Side-chain changes in an antibody Fv modelled against a PemK/MazF family toxin

This site mixes acidic and basic side chains with small polar residues, across strands, loops and a little helix. A binder must accommodate both signs of charge and replace the hydrogen bonds to water that contact removes. The target is a type II toxin-antitoxin system PemK/MazF family toxin from Haloarculaceae, possibly one domain of it. All structures and binding outcomes here are computed, and none comes from an assay.

Target sequence: MFALQQRDVVNLSYDPYRASGTRSAVVIDGMKTPNHPNIGRIYSLVTITKDSSGQYAQHDWTVPLPKDRTQEGKPSLKNDSVITPWGTFNVAPADIDGQYTRLSDNGMKRILLAFKRMLLDDVNTE

Starting Fv: VH: QVQLQESGPGLVKPSQTLSLSCTVSGGSIDDQDVQWSWIRQYPGKGLEWIGYIDNYGNANYNPSLKSRITISQHTSENQFSLKLNSVTVADTAVYYCARFGNDDDKGELNVIWGQGTMVTVSS VL: QSVLTQPPSASGSPGQSVTISCTGTSSDVGLGNFVSWYQHHPGKAPKLIISEVSKRPSGVPDRFSGSKSGNTASLTVSGLQAEDEAEYYCSSYATRKTFVFGGGTKLTVL

Backbone model:
Amino acid sequence: MFALQQRDVVNLSYDPYRASGTRSAVVIDGMKTPNHPNIGRIYSLVTITKDSSGQYAQHDWTVPLPKDRTQEGKPSLKNDSVITPWGTFNVAPADIDGQYTRLSDNGMKRILLAFKRMLLDDVNTE
Amino acid sequence: QVQLQESGPGLVKPSQTLSLSCTVSGGSIDDQDVQWSWIRQYPGKGLEWIGYIDNYGNANYNPSLKSRITISQHTSENQFSLKLNSVTVADTAVYYCARFGNDDDKGELNVIWGQGTMVTVSS
Amino acid sequence: QSVLTQPPSASGSPGQSVTISCTGTSSDVGLGNFVSWYQHHPGKAPKLIISEVSKRPSGVPDRFSGSKSGNTASLTVSGLQAEDEAEYYCSSYATRKTFVFGGGTKLTVL
Repeated sequence: MFALQQRDVVNLSYDPYRASGTRSAVVIDGMKTPNHPNIGRIYSLVTITKDSSGQYAQHDWTVPLPKDRTQEGKPSLKNDSVITPWGTFNVAPADIDGQYTRLSDNGMKRILLAFKRMLLDDVNTE
Repeated sequence: QVQLQESGPGLVKPSQTLSLSCTVSGGSIDDQDVQWSWIRQYPGKGLEWIGYIDNYGNANYNPSLKSRITISQHTSENQFSLKLNSVTVADTAVYYCARFGNDDDKGELNVIWGQGTMVTVSS
Repeated sequence: QSVLTQPPSASGSPGQSVTISCTGTSSDVGLGNFVSWYQHHPGKAPKLIISEVSKRPSGVPDRFSGSKSGNTASLTVSGLQAEDEAEYYCSSYATRKTFVFGGGTKLTVL
């Protein structure tokens, strides 16, 4: 398996919410992420969710992910989806079945902006 | 509702290749986050997982059968298939196709099986 | 071949509770693994009745429950009804990319 980079879209060999099935996710850690000397690379991923009912779209941090939001010359996603920034997991390389596309620069920037908003939200008053 | 239907010959001779198809209706073979699976049941015995193919064509096989199995997608026909080479009478079983997916709206695993097709291996 | 051990049969009278065990190893039932249970009436497609050790999918009666302790998962059917007479299979990931099934338990309602 080639080293994965930020913006890569992968399938996991299990759904991290259920430990069975499969889950598409986006690599969010960058190429500068160091390997741990004992474990090697551990990837930080954000999950891709189908939002058939529109329930996830109601949350302020949810990022729309149209299926064509991929890098030019790369396959589209299979469905219009959303990114839920709170759905972040750390996985070992063995948990990844494969990479099948890569998000566009703009697609990734929107996701990173949502992470920034989410992580800084505790400075807001209710 | 998604439905699955197995098809293929009910009788295969030893040493030949068993070929089965699973037709998907009410949904798409390209559906995201789905493992399209084959499972078999020996006569009067339990279930054995054969393998799956995901929505991007990545296949994973039972190690005991891996050298003889090919699972493929046929997107234009909305089908996926099983080929099992060099069959013997030990491969006589009911063969099921199944869809292992997630229902993100309900937060639950969604598993749909076909009705099964009996395959007998004999001379 | 099955790597998960189930009793080959179980029985109970209507209204009673029956528990079916599914025993494996630390790598397939133990730490970090989720177990599923399937109900199979002969001549019909199998049906998922428990996922993620104890979660009931929509439409499954609440008399079905699941649990796990150590390397053993359990399916309990309470308030036994005639329609619960079927074969029951547990399943798990044995590795990250493979599934295994138990040998099956034939439940008889007396």

Numbering is sequential along each chain, not by an antibody scheme. Each variant is built on and compared with the reference, the best design so far.

(1) Heavy-chain D30E+D54F alters two acids: D30 forms a salt bridge with target K78, and D54 hydrogen-bonds to target N11 while lying near target D97. Predicted binding is improved, and this variant becomes the reference. E30 keeps the salt bridge, and F54 rests against target T22 and D97. Relief of repulsion from D97 is a plausible cause, although the changes are not separated.

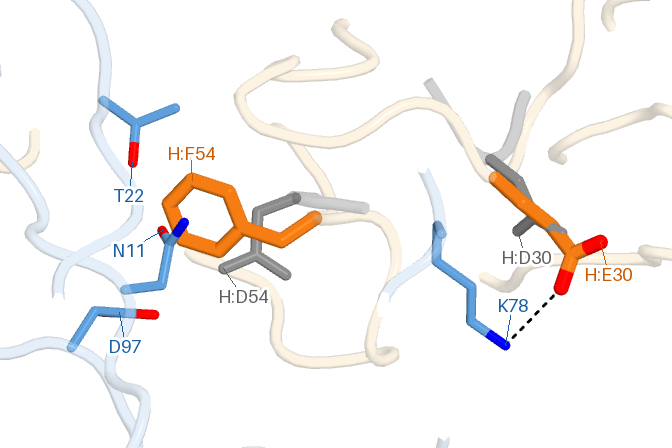
Heavy-chain D54F+D30E with target N11, T22, K78 and D97, showing old side chains in gray, new ones in orange and target residues in blue. Here and below, any dashes link polar atoms that lie close in one sampled model; a bond that most other predictions lack is treated as absent in the text.

(2) In heavy-chain Q32D+D33P, the outgoing Q32 hydrogen-bonds to target K50, K78 and N79, while D33 lies along target T22 to S24 and bonds to the side chain and backbone of S24. The variant ranks lower. D32 bonds instead to target S24 and Y100. P33 keeps the packing but lacks the aspartate's hydrogen bonds, which may contribute to the loss.

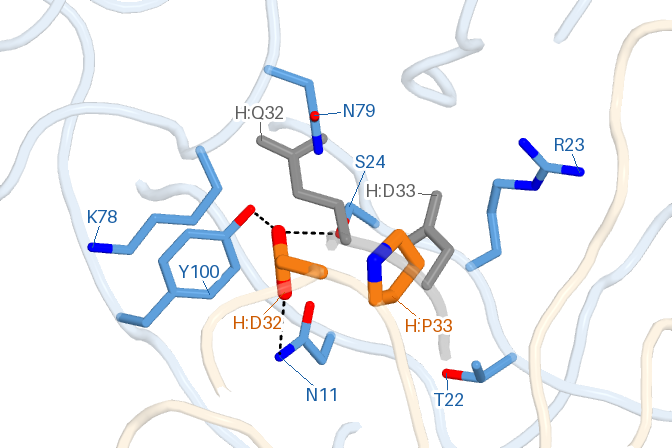
Heavy-chain Q32D+D33P with target T22, R23, S24, K78, N79 and Y100.

(3) Heavy-chain F54R replaces the ring lying against target T22 and D97. Predicted binding is essentially unchanged, and F54 stays. R54 forms a salt bridge with D97 and hydrogen-bonds to T22 and the target L12 backbone, but heavy-chain E30 loses its bridge to target K78 and heavy-chain Q32 its bonds to target N79. These effects may cancel.

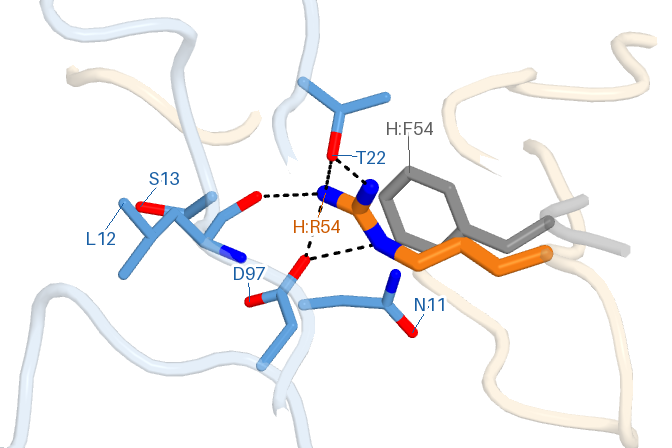
Heavy-chain F54R with target N11, L12, T22 and D97.

(4) Heavy-chain D105Y accompanies light-chain R96K. D105 hydrogen-bonds to target S53 and Q55, near the like charge of target D51; R96 lies against target Y14 and bonds through its backbone to target S13. A large predicted loss follows. No reliable binding geometry emerges, so a poor fit of tyrosine against this serine-containing loop is only a conjecture.

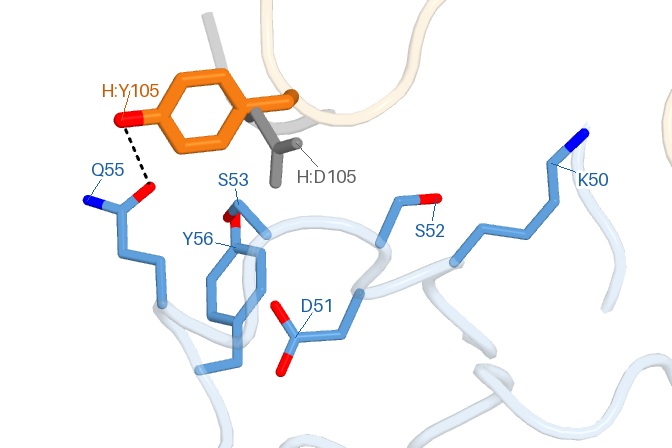
Heavy-chain D105Y with target D51, S52, S53 and Q55.

(5) Heavy-chain R99K+D104M changes an arginine near target K50 and an aspartate that pairs with target R23, touches T49 and bonds to the K50 backbone. Predicted binding is sharply reduced. The complex cannot be placed with confidence. Methionine cannot make the salt bridge, a likely cost, though R99K may contribute.

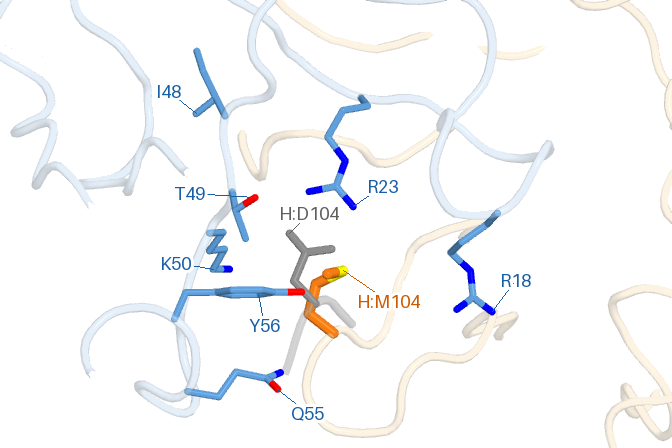
Heavy-chain D104M with target R23, T49, K50 and Y56.

(6) Light-chain N33D acts on a residue that only grazes target A19. The variant ranks higher and becomes the reference. D33 is just as peripheral, and heavy-chain N102 stops packing against target R18. The contacts do not explain the gain.

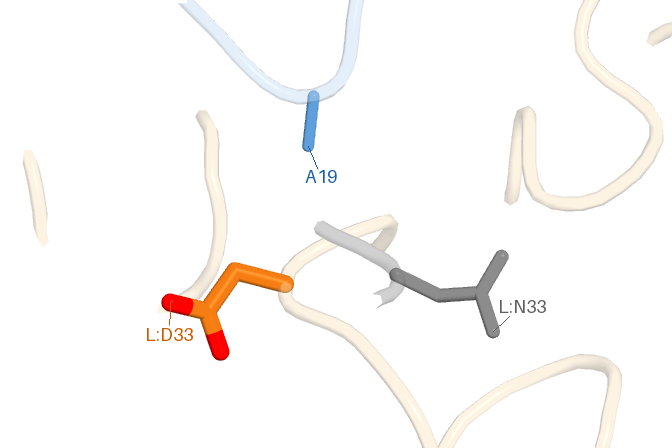
Light-chain N33D with target A19.

(7) Heavy-chain N102L joins light-chain Y93L+R96E. N102 hydrogen-bonds to target D15, R18 and the T22 backbone; Y93 and R96 both bond to target S13, and R96 touches target Y14. The result ranks far lower, with no dependable model of the complex. Leucine side chains cannot hydrogen-bond, which may leave target polar groups unsatisfied, and the charge reversal could also matter.

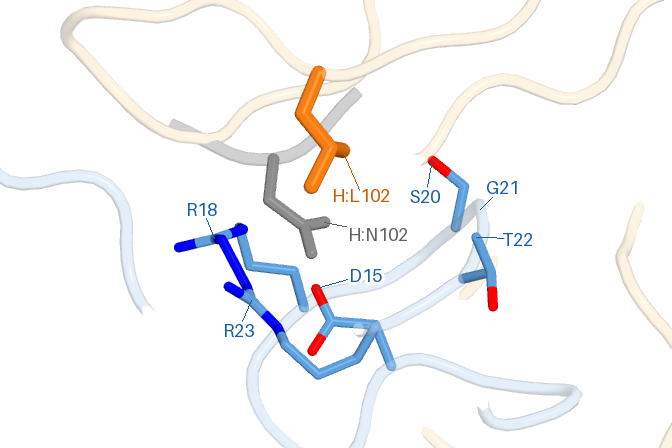
Heavy-chain N102L with target D15, R18, S20 and T22.

(8) Heavy-chain D33R+G107R is combined with light-chain Y93H. D33 bonds to target S24, G107 brushes target R18, and Y93 bonds to the target S13 backbone. Predicted binding is greatly reduced, and the binding geometry is uncertain. Bulky cations near target R23 and R18 may bring both crowding and repulsion.

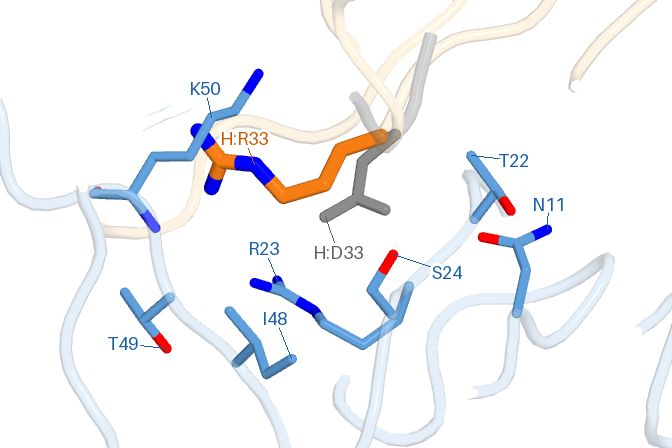
Heavy-chain D33R, laid onto the reference pose, with target T22, R23 and S24.

(9) Heavy-chain D105W+G107L comes with light-chain D33Y. D105 hydrogen-bonds to target S52, S53 and Q55, while G107 and light-chain D33 skim target R18 and A19, respectively. The predicted loss is large. W105 lies against target Q55, Y56 and H59, L107 meets target Y17, and Y33 has no lasting target contact. The new packing apparently fails to repay the lost hydrogen bonds, including that from heavy-chain N102 to target T22.

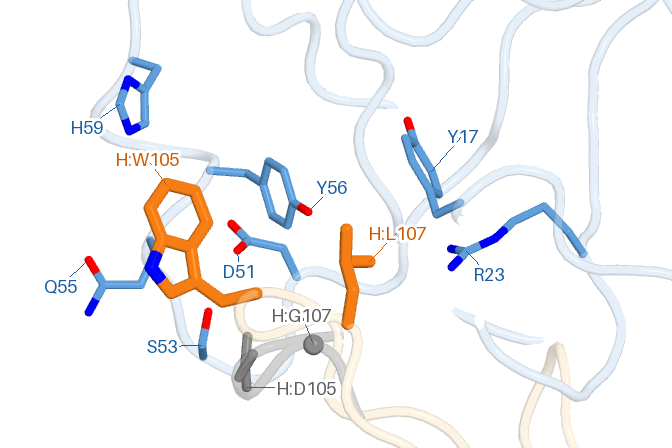
Heavy-chain D105W+G107L with target Y17, S53, Q55, Y56 and H59.

(10) Heavy-chain E30L+D33F exchanges the acids that contact target K78 and S24 for hydrophobic residues. This variant ranks much lower and yields no trustworthy complex. Neither new side chain can replace a salt bridge or hydrogen bond, which probably suits this polar patch poorly.

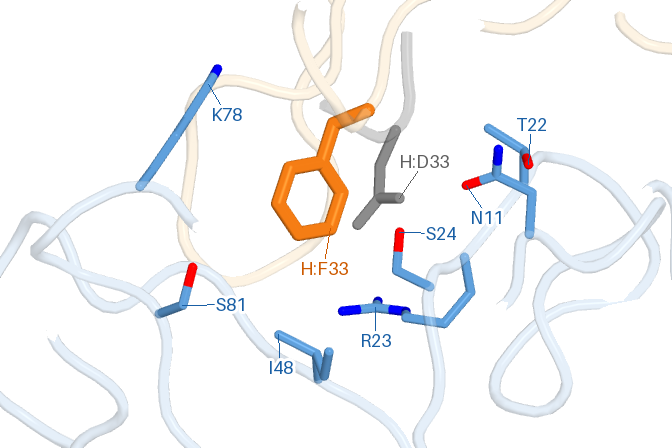
Heavy-chain D33F with target T22, R23, S24 and K78.

(11) Heavy-chain D33E+Y52F is paired with light-chain K97R. D33 bonds to target S24, whereas Y52 and K97 make only marginal contact with target S13. Predicted binding is strongly reduced, and placement on the target is unresolved. Each change is conservative; the extra length at heavy-chain 33 is one possible cause.

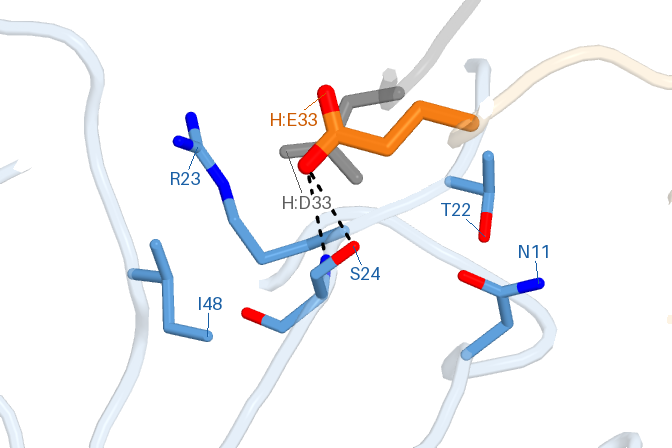
Heavy-chain D33E with target T22, R23 and S24.

(12) Heavy-chain V34Y+N55Q+N58S changes a valine grazing target T22, an asparagine without steady target contact, and another at the edge of target D97 and G98. A large predicted gain makes this the reference. Y34 lies against target K50, Q55 brushes target Y100, and S58 hydrogen-bonds to D97. Heavy-chain N102 trades its bond to T22 for bonds to target S20 and packs against target R18 again. A ring against lysine's aliphatic stem and a hydroxyl facing a carboxylate could both help, but no change is isolated.

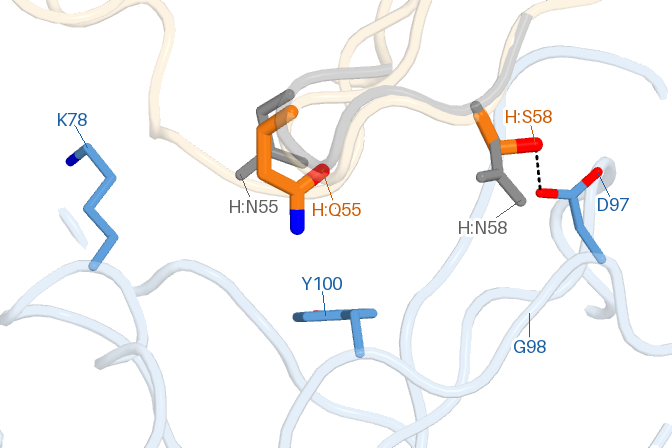
Heavy-chain N58S+N55Q with target D97, G98 and Y100.

(13) Heavy-chain D33E+G107Q+L109Y alters the partner of target S24, a glycine whose backbone bonds to target R18, and a leucine touching target S20. The variant ranks far lower. E33 and Q107 retain those hydrogen bonds and Y109 covers target S20 and G21, but heavy-chain F54 loses contact with target N11 and S13, and heavy-chain Q35 with target T22. The larger side chains may displace their neighbors, though the contacts explain the size of the loss poorly.

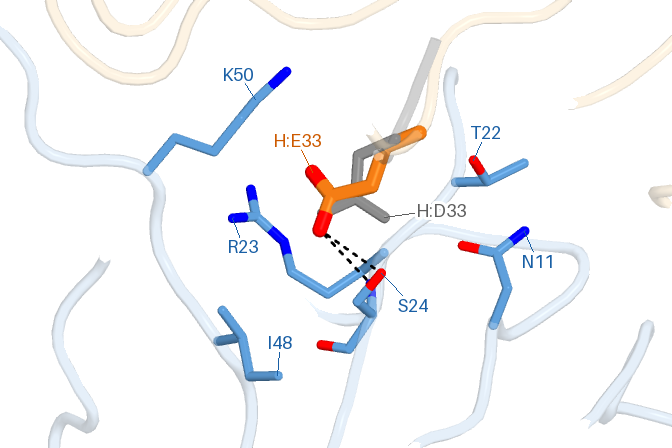
Heavy-chain D33E with target N11, T22, R23 and S24.

(14) Heavy-chain D33G+S58N is made with light-chain R96Y. D33 bonds to target S24, S58 to target D97, and R96 contacts target S13 and Y14. Predicted binding is markedly reduced, and no convincing complex forms in the model. Removing the D33 side chain probably costs its hydrogen bonds, although either other change could contribute.

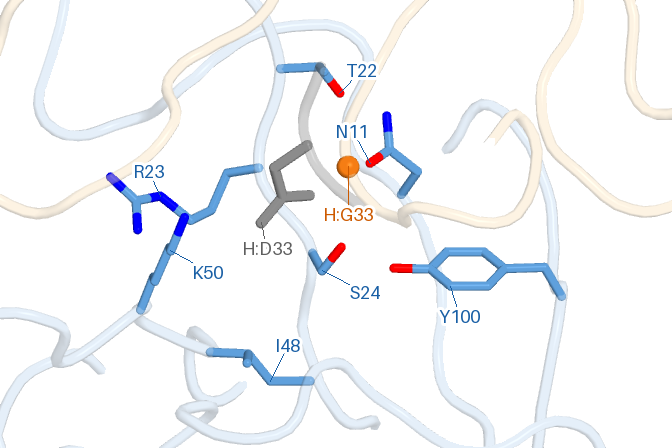
Heavy-chain D33G with target T22, R23 and S24.

The best design is variant 12, carrying heavy-chain D30E+V34Y+D54F+N55Q+N58S and light-chain N33D. It ranks far higher than the start, with a confidently predicted interface.

Final Fv: VH: QVQLQESGPGLVKPSQTLSLSCTVSGGSIEDQDYQWSWIRQYPGKGLEWIGYIFQYGSANYNPSLKSRITISQHTSENQFSLKLNSVTVADTAVYYCARFGNDDDKGELNVIWGQGTMVTVSS VL: QSVLTQPPSASGSPGQSVTISCTGTSSDVGLGDFVSWYQHHPGKAPKLIISEVSKRPSGVPDRFSGSKSGNTASLTVSGLQAEDEAEYYCSSYATRKTFVFGGGTKLTVL

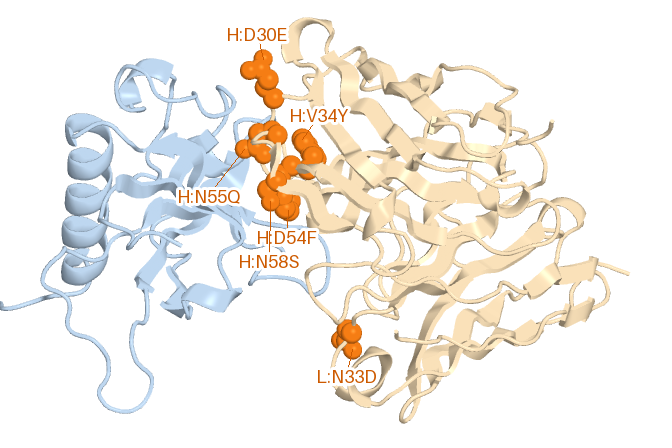
The final complex, with the target pale blue, the binder pale orange and side chains differing from the start as orange spheres.

The predictions favor compact polar side chains at the heart of the interface: heavy-chain D33 against target S24, N102 between target D15 and S20, D104 paired with target R23, and D105 along target S52 to Q55. Near target D97, they favor an uncharged ring at heavy-chain 54, with arginine comparable, and a small hydroxyl at 58. The preferred design also has heavy-chain Y34 against target K50, light-chain Y93 and R96 beside target S13 and Y14, and the unexplained acid at light-chain 33.

The models argue against an acid at heavy-chain 54, bulk at 107, and hydrophobic replacements at 102, 104 or 105. Every variant replacing heavy-chain D33 ranks lower, even with glutamate. Because these changes all come in combinations, the cautions describe patterns, and the cost of each alone is unknown.